Q: The target is an HMA domain-containing protein from unclassified Spirochaetota.

Target sequence: MGCKYRRERKEIKGHASSMVIIKFRDELDEEKFARVKGILASDPKVRDIHYRGKKISFQAGDGADLDFLVDVLEKNSFLIEE

Starting nanobody, numbered sequentially: QVQLQESGGGLVQPGGSLRLSCAASGRTISGDSVSWFRQAPGKEREFVAVASGRDGSTFYADSVQGRFTVSRDDAKNTVYLQMNSLKPEDTAVYYCAILGLDPGGELRRYWGQGTQVTVSS

Here is the predicted structure of the unmutated complex.
């Protein structure tokens, strides 16, 4: 039986939420926004989702998994402008 | 400001293995997810794998699932990509990347310089 240890992680950030902006390669419309919103809202730490043009903005609470959300977005062809 | 440096690339025969390293400096990456991407000549850069800094979960592109394993060693500020059963189509420059917010709150990827992997007989 292999011995495994669990390392307890401490979050150092002491704030409730942060404004996050994602700029996509293509313009959003209402249909695309509904799909993007569905993905982002799957994280309960994400609130106040809005779009304008190529940009999505939202509030991300402490512990929101932005890397995961971006990965899912890009797999659904919502590519971040690099 | 974070700097990422990939290493471990090289020439290997089909079916062989390589282990890539992504060493971070200027910032501790504990808590940050680190992704691997690759770009073959004439192709767009594509996602390969990600090691979450939050819960240790991993995720892989379909083309590498079962052959590649990503892992992290936060004490060494380093992420690894173990590549097994390599195929000629895995030939590419491999990059690691970290996601971060710029001062205006815009989400951006920060990239390493890349390491060449060539799979050829």
């Amino acid at each position: 039986m292999g011995c495994k240890y669990r390392r307890e992680r401490k979050e150092i950030k002491g704030h409730a939420s942060s404004m996050v902006i994602i700029k996509f390669r293509d313009e959003l419309d209402e249909e695309k926004f509904a799909r993007v919103k569905g993905i982002l809202a799957s994280d309960p730490k994400v609130r106040d989702i809005h779009y304008r043009g190529k940009k999505i903005s939202f509030q991300a609470g402490d512990g929101a998994d932005l890397d995961f959300l971006v990965d899912v977005l890009e797999k659904n062809s919502f590519l971040i402008e690099e | 400001q974070v700097q990422l440096q990939e290493s471990g690339g090289g020439l290997v025969q089909p079916g062989g293995s390589l282990r890539l390293s992504c060493a971070a400096s200027g910032r501790t990456i504990s808590g940050d997810s680190v992704s691997w991407f690759r770009q073959a000549p004439g192709k767009e850069r594509e996602f390969v794998a990600v090691a979450s800094g939050r819960d240790g979960s991993t995720f892989y592109a379909d083309s590498v699932q079962g052959r590649f394993t990503v892992s992290r060693d936060d004490a060494k500020n380093t992420v690894y990509l173990q590549m097994n059963s390599l195929k000629p189509e895995d030939t590419a420059v491999y990059y690691c990347a970290i996601l971060g917010l710029d001062p205006g709150g815009e989400l951006r990827r920060y990239w390493g310089q890349g390491t060449q992997v060539t799979v050829s007989s």

A: All structures and binding effects described here come from computational prediction, not from experiment.

Q: What does the first design, Arg109→Ser in the binder's CDR3, do?

A: It is predicted to be damaging. Arg109 forms salt bridges with the target's Glu74 and Glu82, which short, neutral serine cannot replace, and the variant has no reliable placement on the target. The starting design remains the parent.

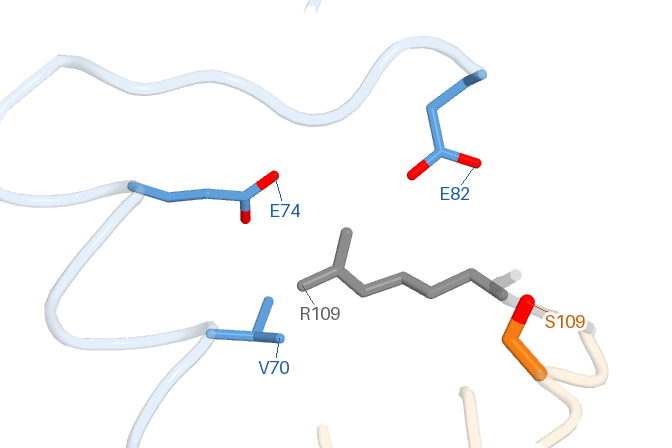
Arg109→Ser overlaid on the parent's pose near target Glu74 and Glu82, with the old side chain gray, the new one orange and target residues blue. Throughout, dashed lines are the polar contacts of just the one model drawn; the text counts only contacts that most of the models share.

Q: And Arg109→Tyr?

A: The modelled interaction gets much weaker. Tyrosine is larger than serine but offers the glutamates no positive charge either, and the binding mode is again uncertain.

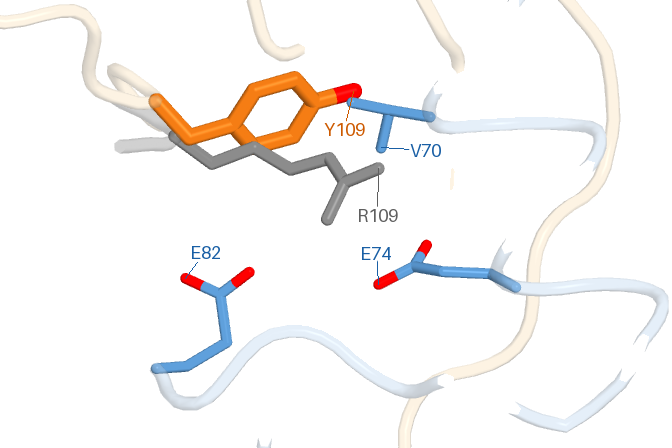
Arg109→Tyr overlaid on the parent's pose near target Val70, Glu74 and Glu82.

Q: What about Gly53→Ser in CDR2?

A: It is predicted to be tolerated, with little change. The binder shifts, but neither glycine nor serine touches the target consistently. The parent keeps Gly53.

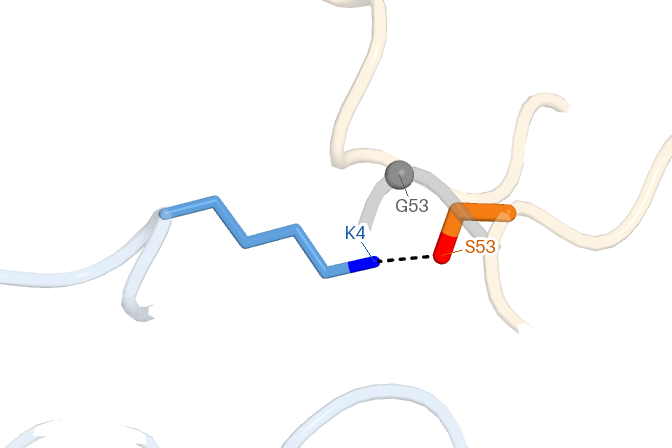
Gly53→Ser with target Lys4.

Q: How does Arg109→His fare?

A: The predicted effect is strongly negative, with no dependable pose. Histidine is shorter than arginine and mostly uncharged at neutral pH, so it probably cannot sustain the pairing with Glu74 and Glu82.

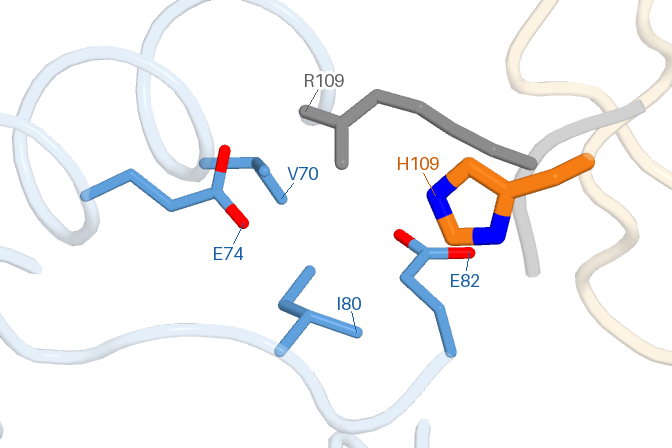
Arg109→His overlaid on the parent's pose near target Glu74, Ile80 and Glu82.

Q: What happens with Leu99→Val in CDR3?

A: The modelled interaction gets weaker. Like leucine, valine rests against the target's helical Asp67 and Val70, and its backbone adds a hydrogen bond to Asp67. The binder's Leu107 also reaches Val70, and Arg109 pairs with Asp71. These gains do not explain the decline, and Leu99 stays.

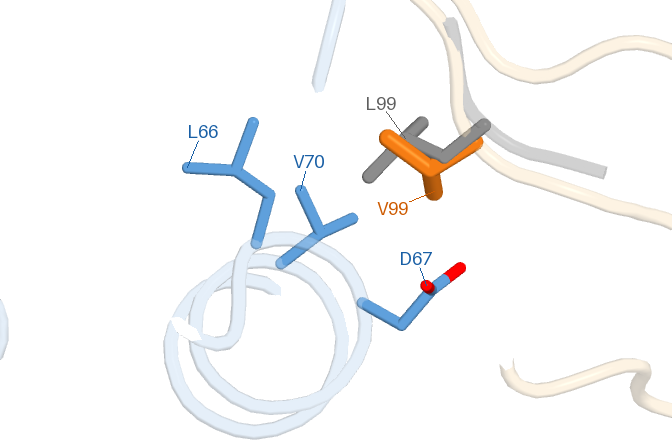
Leu99→Val with target Leu66, Asp67 and Val70.

Q: And Leu101→Pro, in the same loop?

A: It is predicted to be very damaging. Leu101 lies against Val20 on a target strand, whereas the variant finds no convincing pose. Proline shortens the nonpolar reach and constrains the backbone, and either could be responsible.

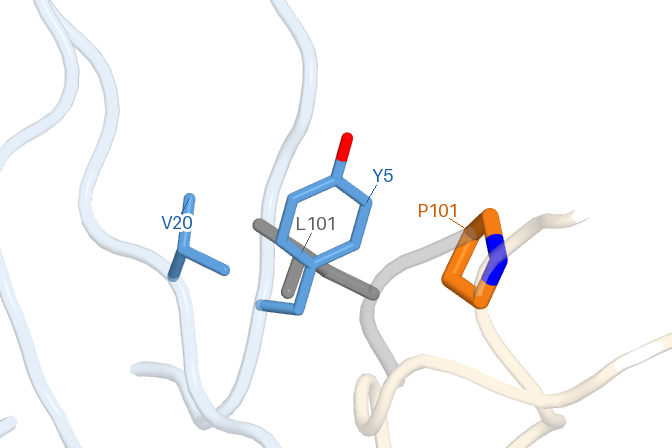
Leu101→Pro with target Tyr5 and Val20.

Q: What does Ile98→Met do at the base of CDR3?

A: Its predicted effect is positive, and this design becomes the parent. Neither residue makes lasting contact with the target, so contacts offer no explanation. The pose changes, perhaps because flexible methionine lets the loop settle differently.

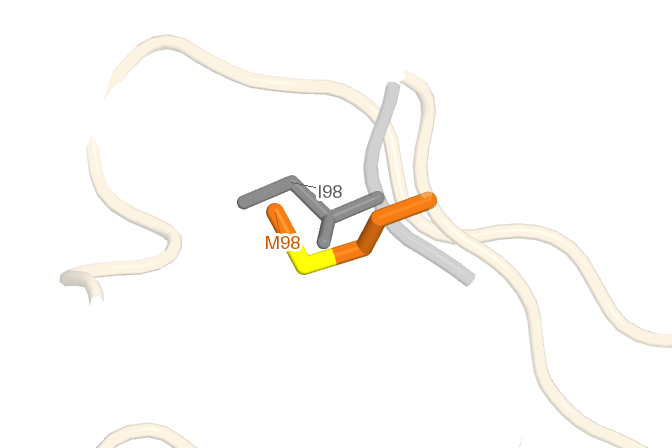
Ile98→Met, with no target residue near enough to draw.

Q: Next door, what about Leu99→Met?

A: This edit is predicted to be damaging and is dropped. Methionine still meets Asp67 and Val70, but the binder moves and its Glu106 loses a salt bridge to the target's Lys55. Since valine also falls short, leucine's particular shape may suit this spot.

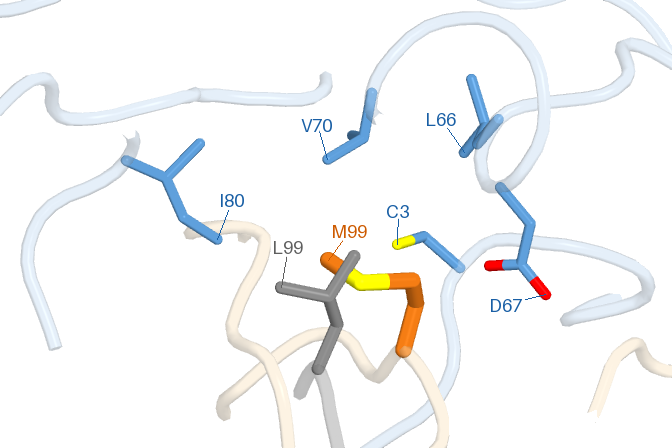
Leu99→Met with target Leu66, Asp67, Val70 and Ile80.

Q: How does Leu101→Asn turn out?

A: The modelled interaction gets far weaker, and the placement is unreliable. Asparagine is close to leucine in size but polar, a poor partner for the target's Val20. Taken with proline, this suggests that the parent benefits from a sizeable nonpolar side chain here.

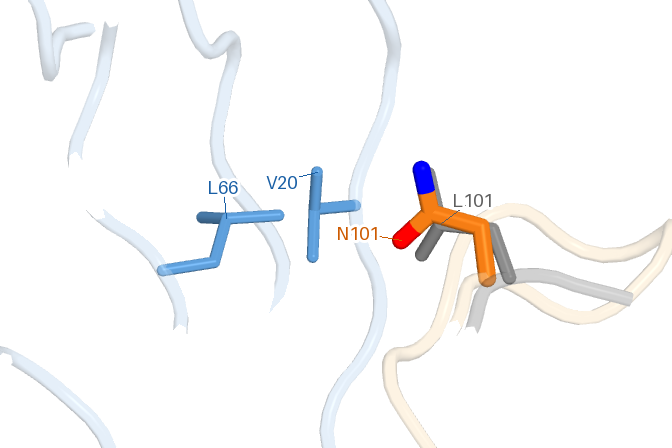
Leu101→Asn overlaid on the parent's pose near target Val20 and Leu66.

Q: What about Asp32→Arg in CDR1?

A: It is predicted to be advantageous and joins Met98 in the parent. Asp32 sits near the target's Asp67, negative beside negative, while arginine forms a salt bridge with it. Turning repulsion into attraction is the likely benefit, though the pose also shifts. The binder's Ser33 gains a hydrogen bond to Asp71, Arg54 meets Phe68 and Leu107 meets Val20, while Leu99 leaves Asp67.

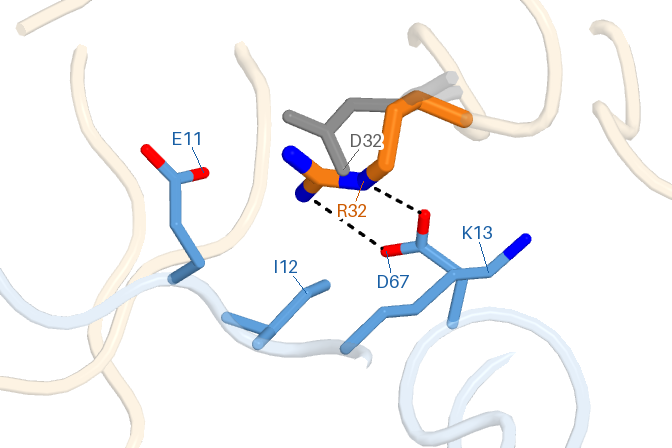
Asp32→Arg with target Glu11, Ile12, Lys13 and Asp67.

Q: On this parent, what does Arg109→Leu do?

A: The predicted effect is sharply negative, and no trustworthy pose emerges. Leucine cannot pair with Glu74 or Glu82. Small, aromatic and aliphatic replacements all do worse, which points to arginine's charge and reach as what matters.

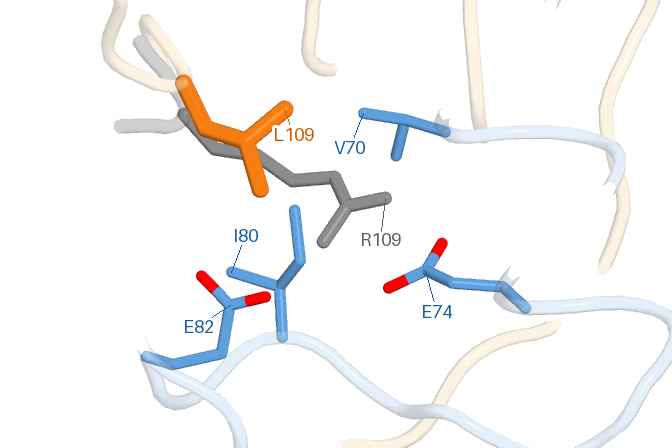
Arg109→Leu overlaid on the parent's pose near target Glu74, Ile80 and Glu82.

Q: And Phe59→Arg in CDR2?

A: The modelled interaction gets stronger, so the edit is carried forward. Phenylalanine lies along the target's Lys75. Arginine preserves that contact and adds a salt bridge to Asp71, plausibly suiting this acidic helix better. Elsewhere, the binder's Arg109 settles against Glu82, while Ser33 lets go of Asp71 and Leu107 of Val20.

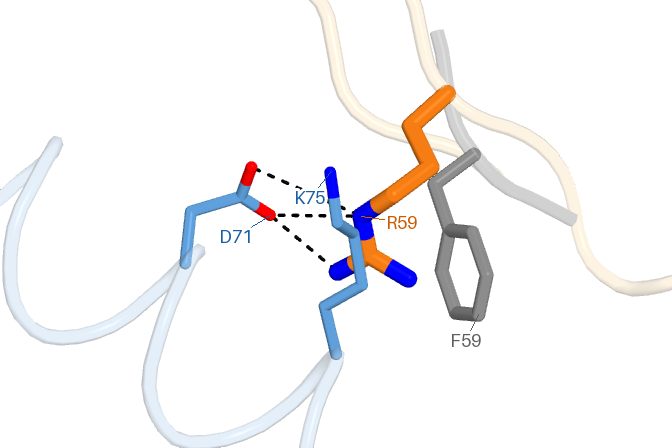
Phe59→Arg with target Asp71 and Lys75.

Q: What comes of Leu107→Ile in CDR3?

A: It is predicted to be advantageous, giving a new parent. Both residues touch the target's Ile22 and hydrogen-bond backbone to backbone with Ile21. Isoleucine also covers Val20, which the binder's Leu101 gives up. Its branching near the backbone favors an extended conformation, which may help alongside a target strand.

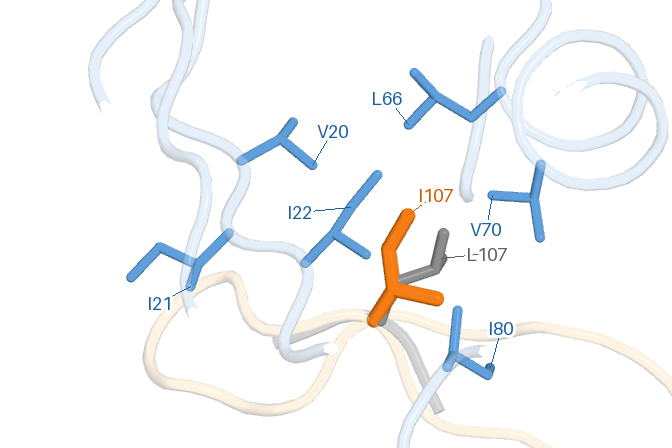
Leu107→Ile with target Val20, Ile21 and Ile22.

Q: What about Arg27→Gln in CDR1?

A: The predicted effect is neutral. Neither side chain engages the target steadily, so this charge seems to matter little. The parent is unchanged.

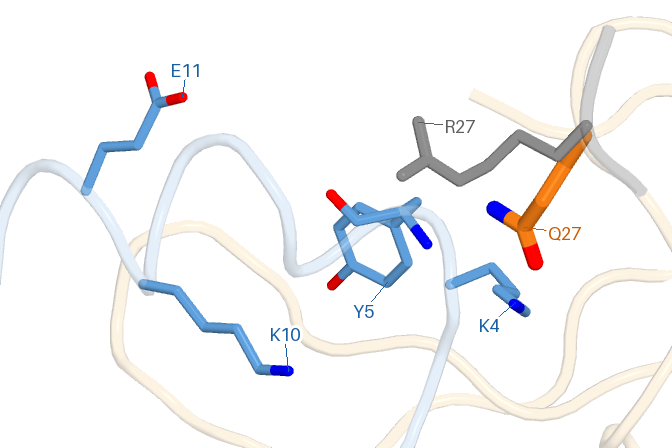
Arg27→Gln with target Lys4, Tyr5, Lys10 and Glu11.

Q: And Gly105→Phe in CDR3?

A: The modelled interaction gets weaker, so glycine stays. The backbone hydrogen bond to the target's Ile21 survives and the ring adds contact with Met19, leaving the loss unexplained by contacts. The loop may need glycine's backbone freedom.

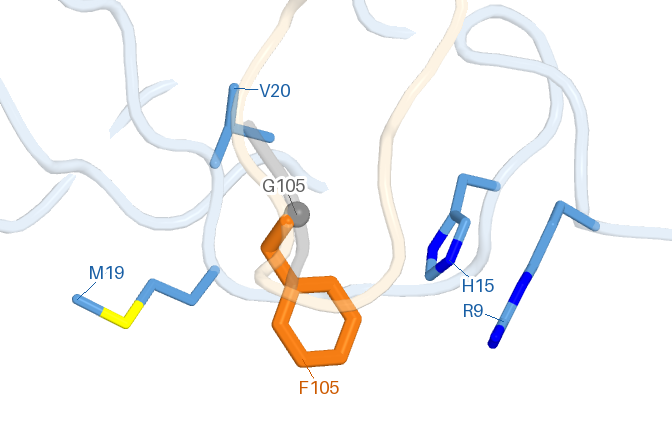
Gly105→Phe with target Met19 and Val20.

Q: How does Glu106→Met fare?

A: It is predicted to be tolerated, without a clear gain, and is not adopted. Methionine retains glutamate's contact with the target's Ile21 but gives up the salt bridge to Lys55. That bridge appears dispensable here, so its loss alone may not account for the Leu99→Met result.

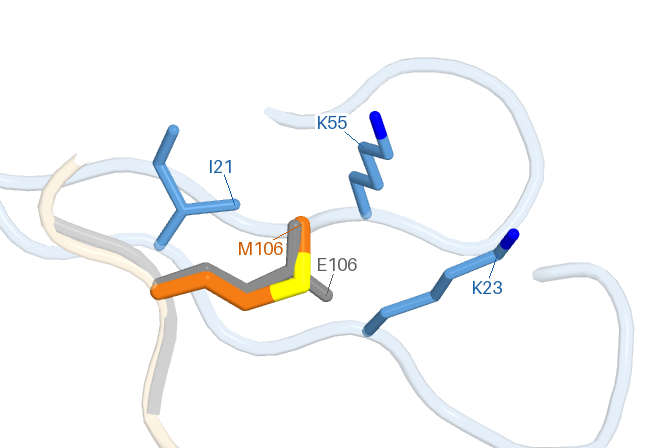
Glu106→Met with target Ile21, Lys23 and Lys55.

Q: Which design is best overall?

A: The one combining Ile98→Met, Asp32→Arg, Phe59→Arg and Leu107→Ile. Its predicted interaction is much stronger than the starting design's, and its interface is modelled with confidence.

Final sequence: QVQLQESGGGLVQPGGSLRLSCAASGRTISGRSVSWFRQAPGKEREFVAVASGRDGSTRYADSVQGRFTVSRDDAKNTVYLQMNSLKPEDTAVYYCAMLGLDPGGEIRRYWGQGTQVTVSS

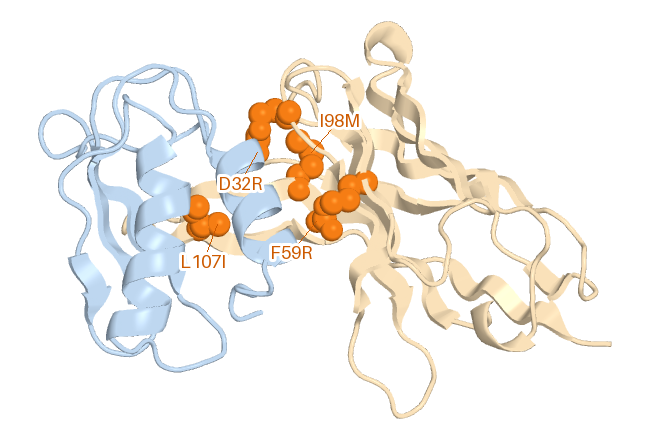
The final complex, with the target pale blue, the binder pale orange and the side chains that differ from the start as orange spheres.

Q: What does this target want from a binder?

A: The predictions favor long, positive side chains facing its acidic surface: binder Arg109 at Glu74 and Glu82, Arg32 at Asp67, and Arg59 at Asp71. The binder's Arg54 also pairs with Asp65, and its framework Glu44 with Arg25, though no edit probes either.

They also favor a CDR3 that bonds to the target's Ile21 backbone through Gly105 and Ile107, with well-fitted nonpolar side chains: Ile107 over Val20 and Ile22, and Leu99 against Val70. Met98 appears to help indirectly, and Leu101 is preferred to proline or asparagine, although its Val20 contact is absent in the final design.

The predictions argue against removing Arg109's charge, leaving an acid beside the target's Asp67, swapping Leu99 for valine or methionine, and putting a bulky ring at binder position 105. Extra contacts alone do not ensure a stronger modelled interaction.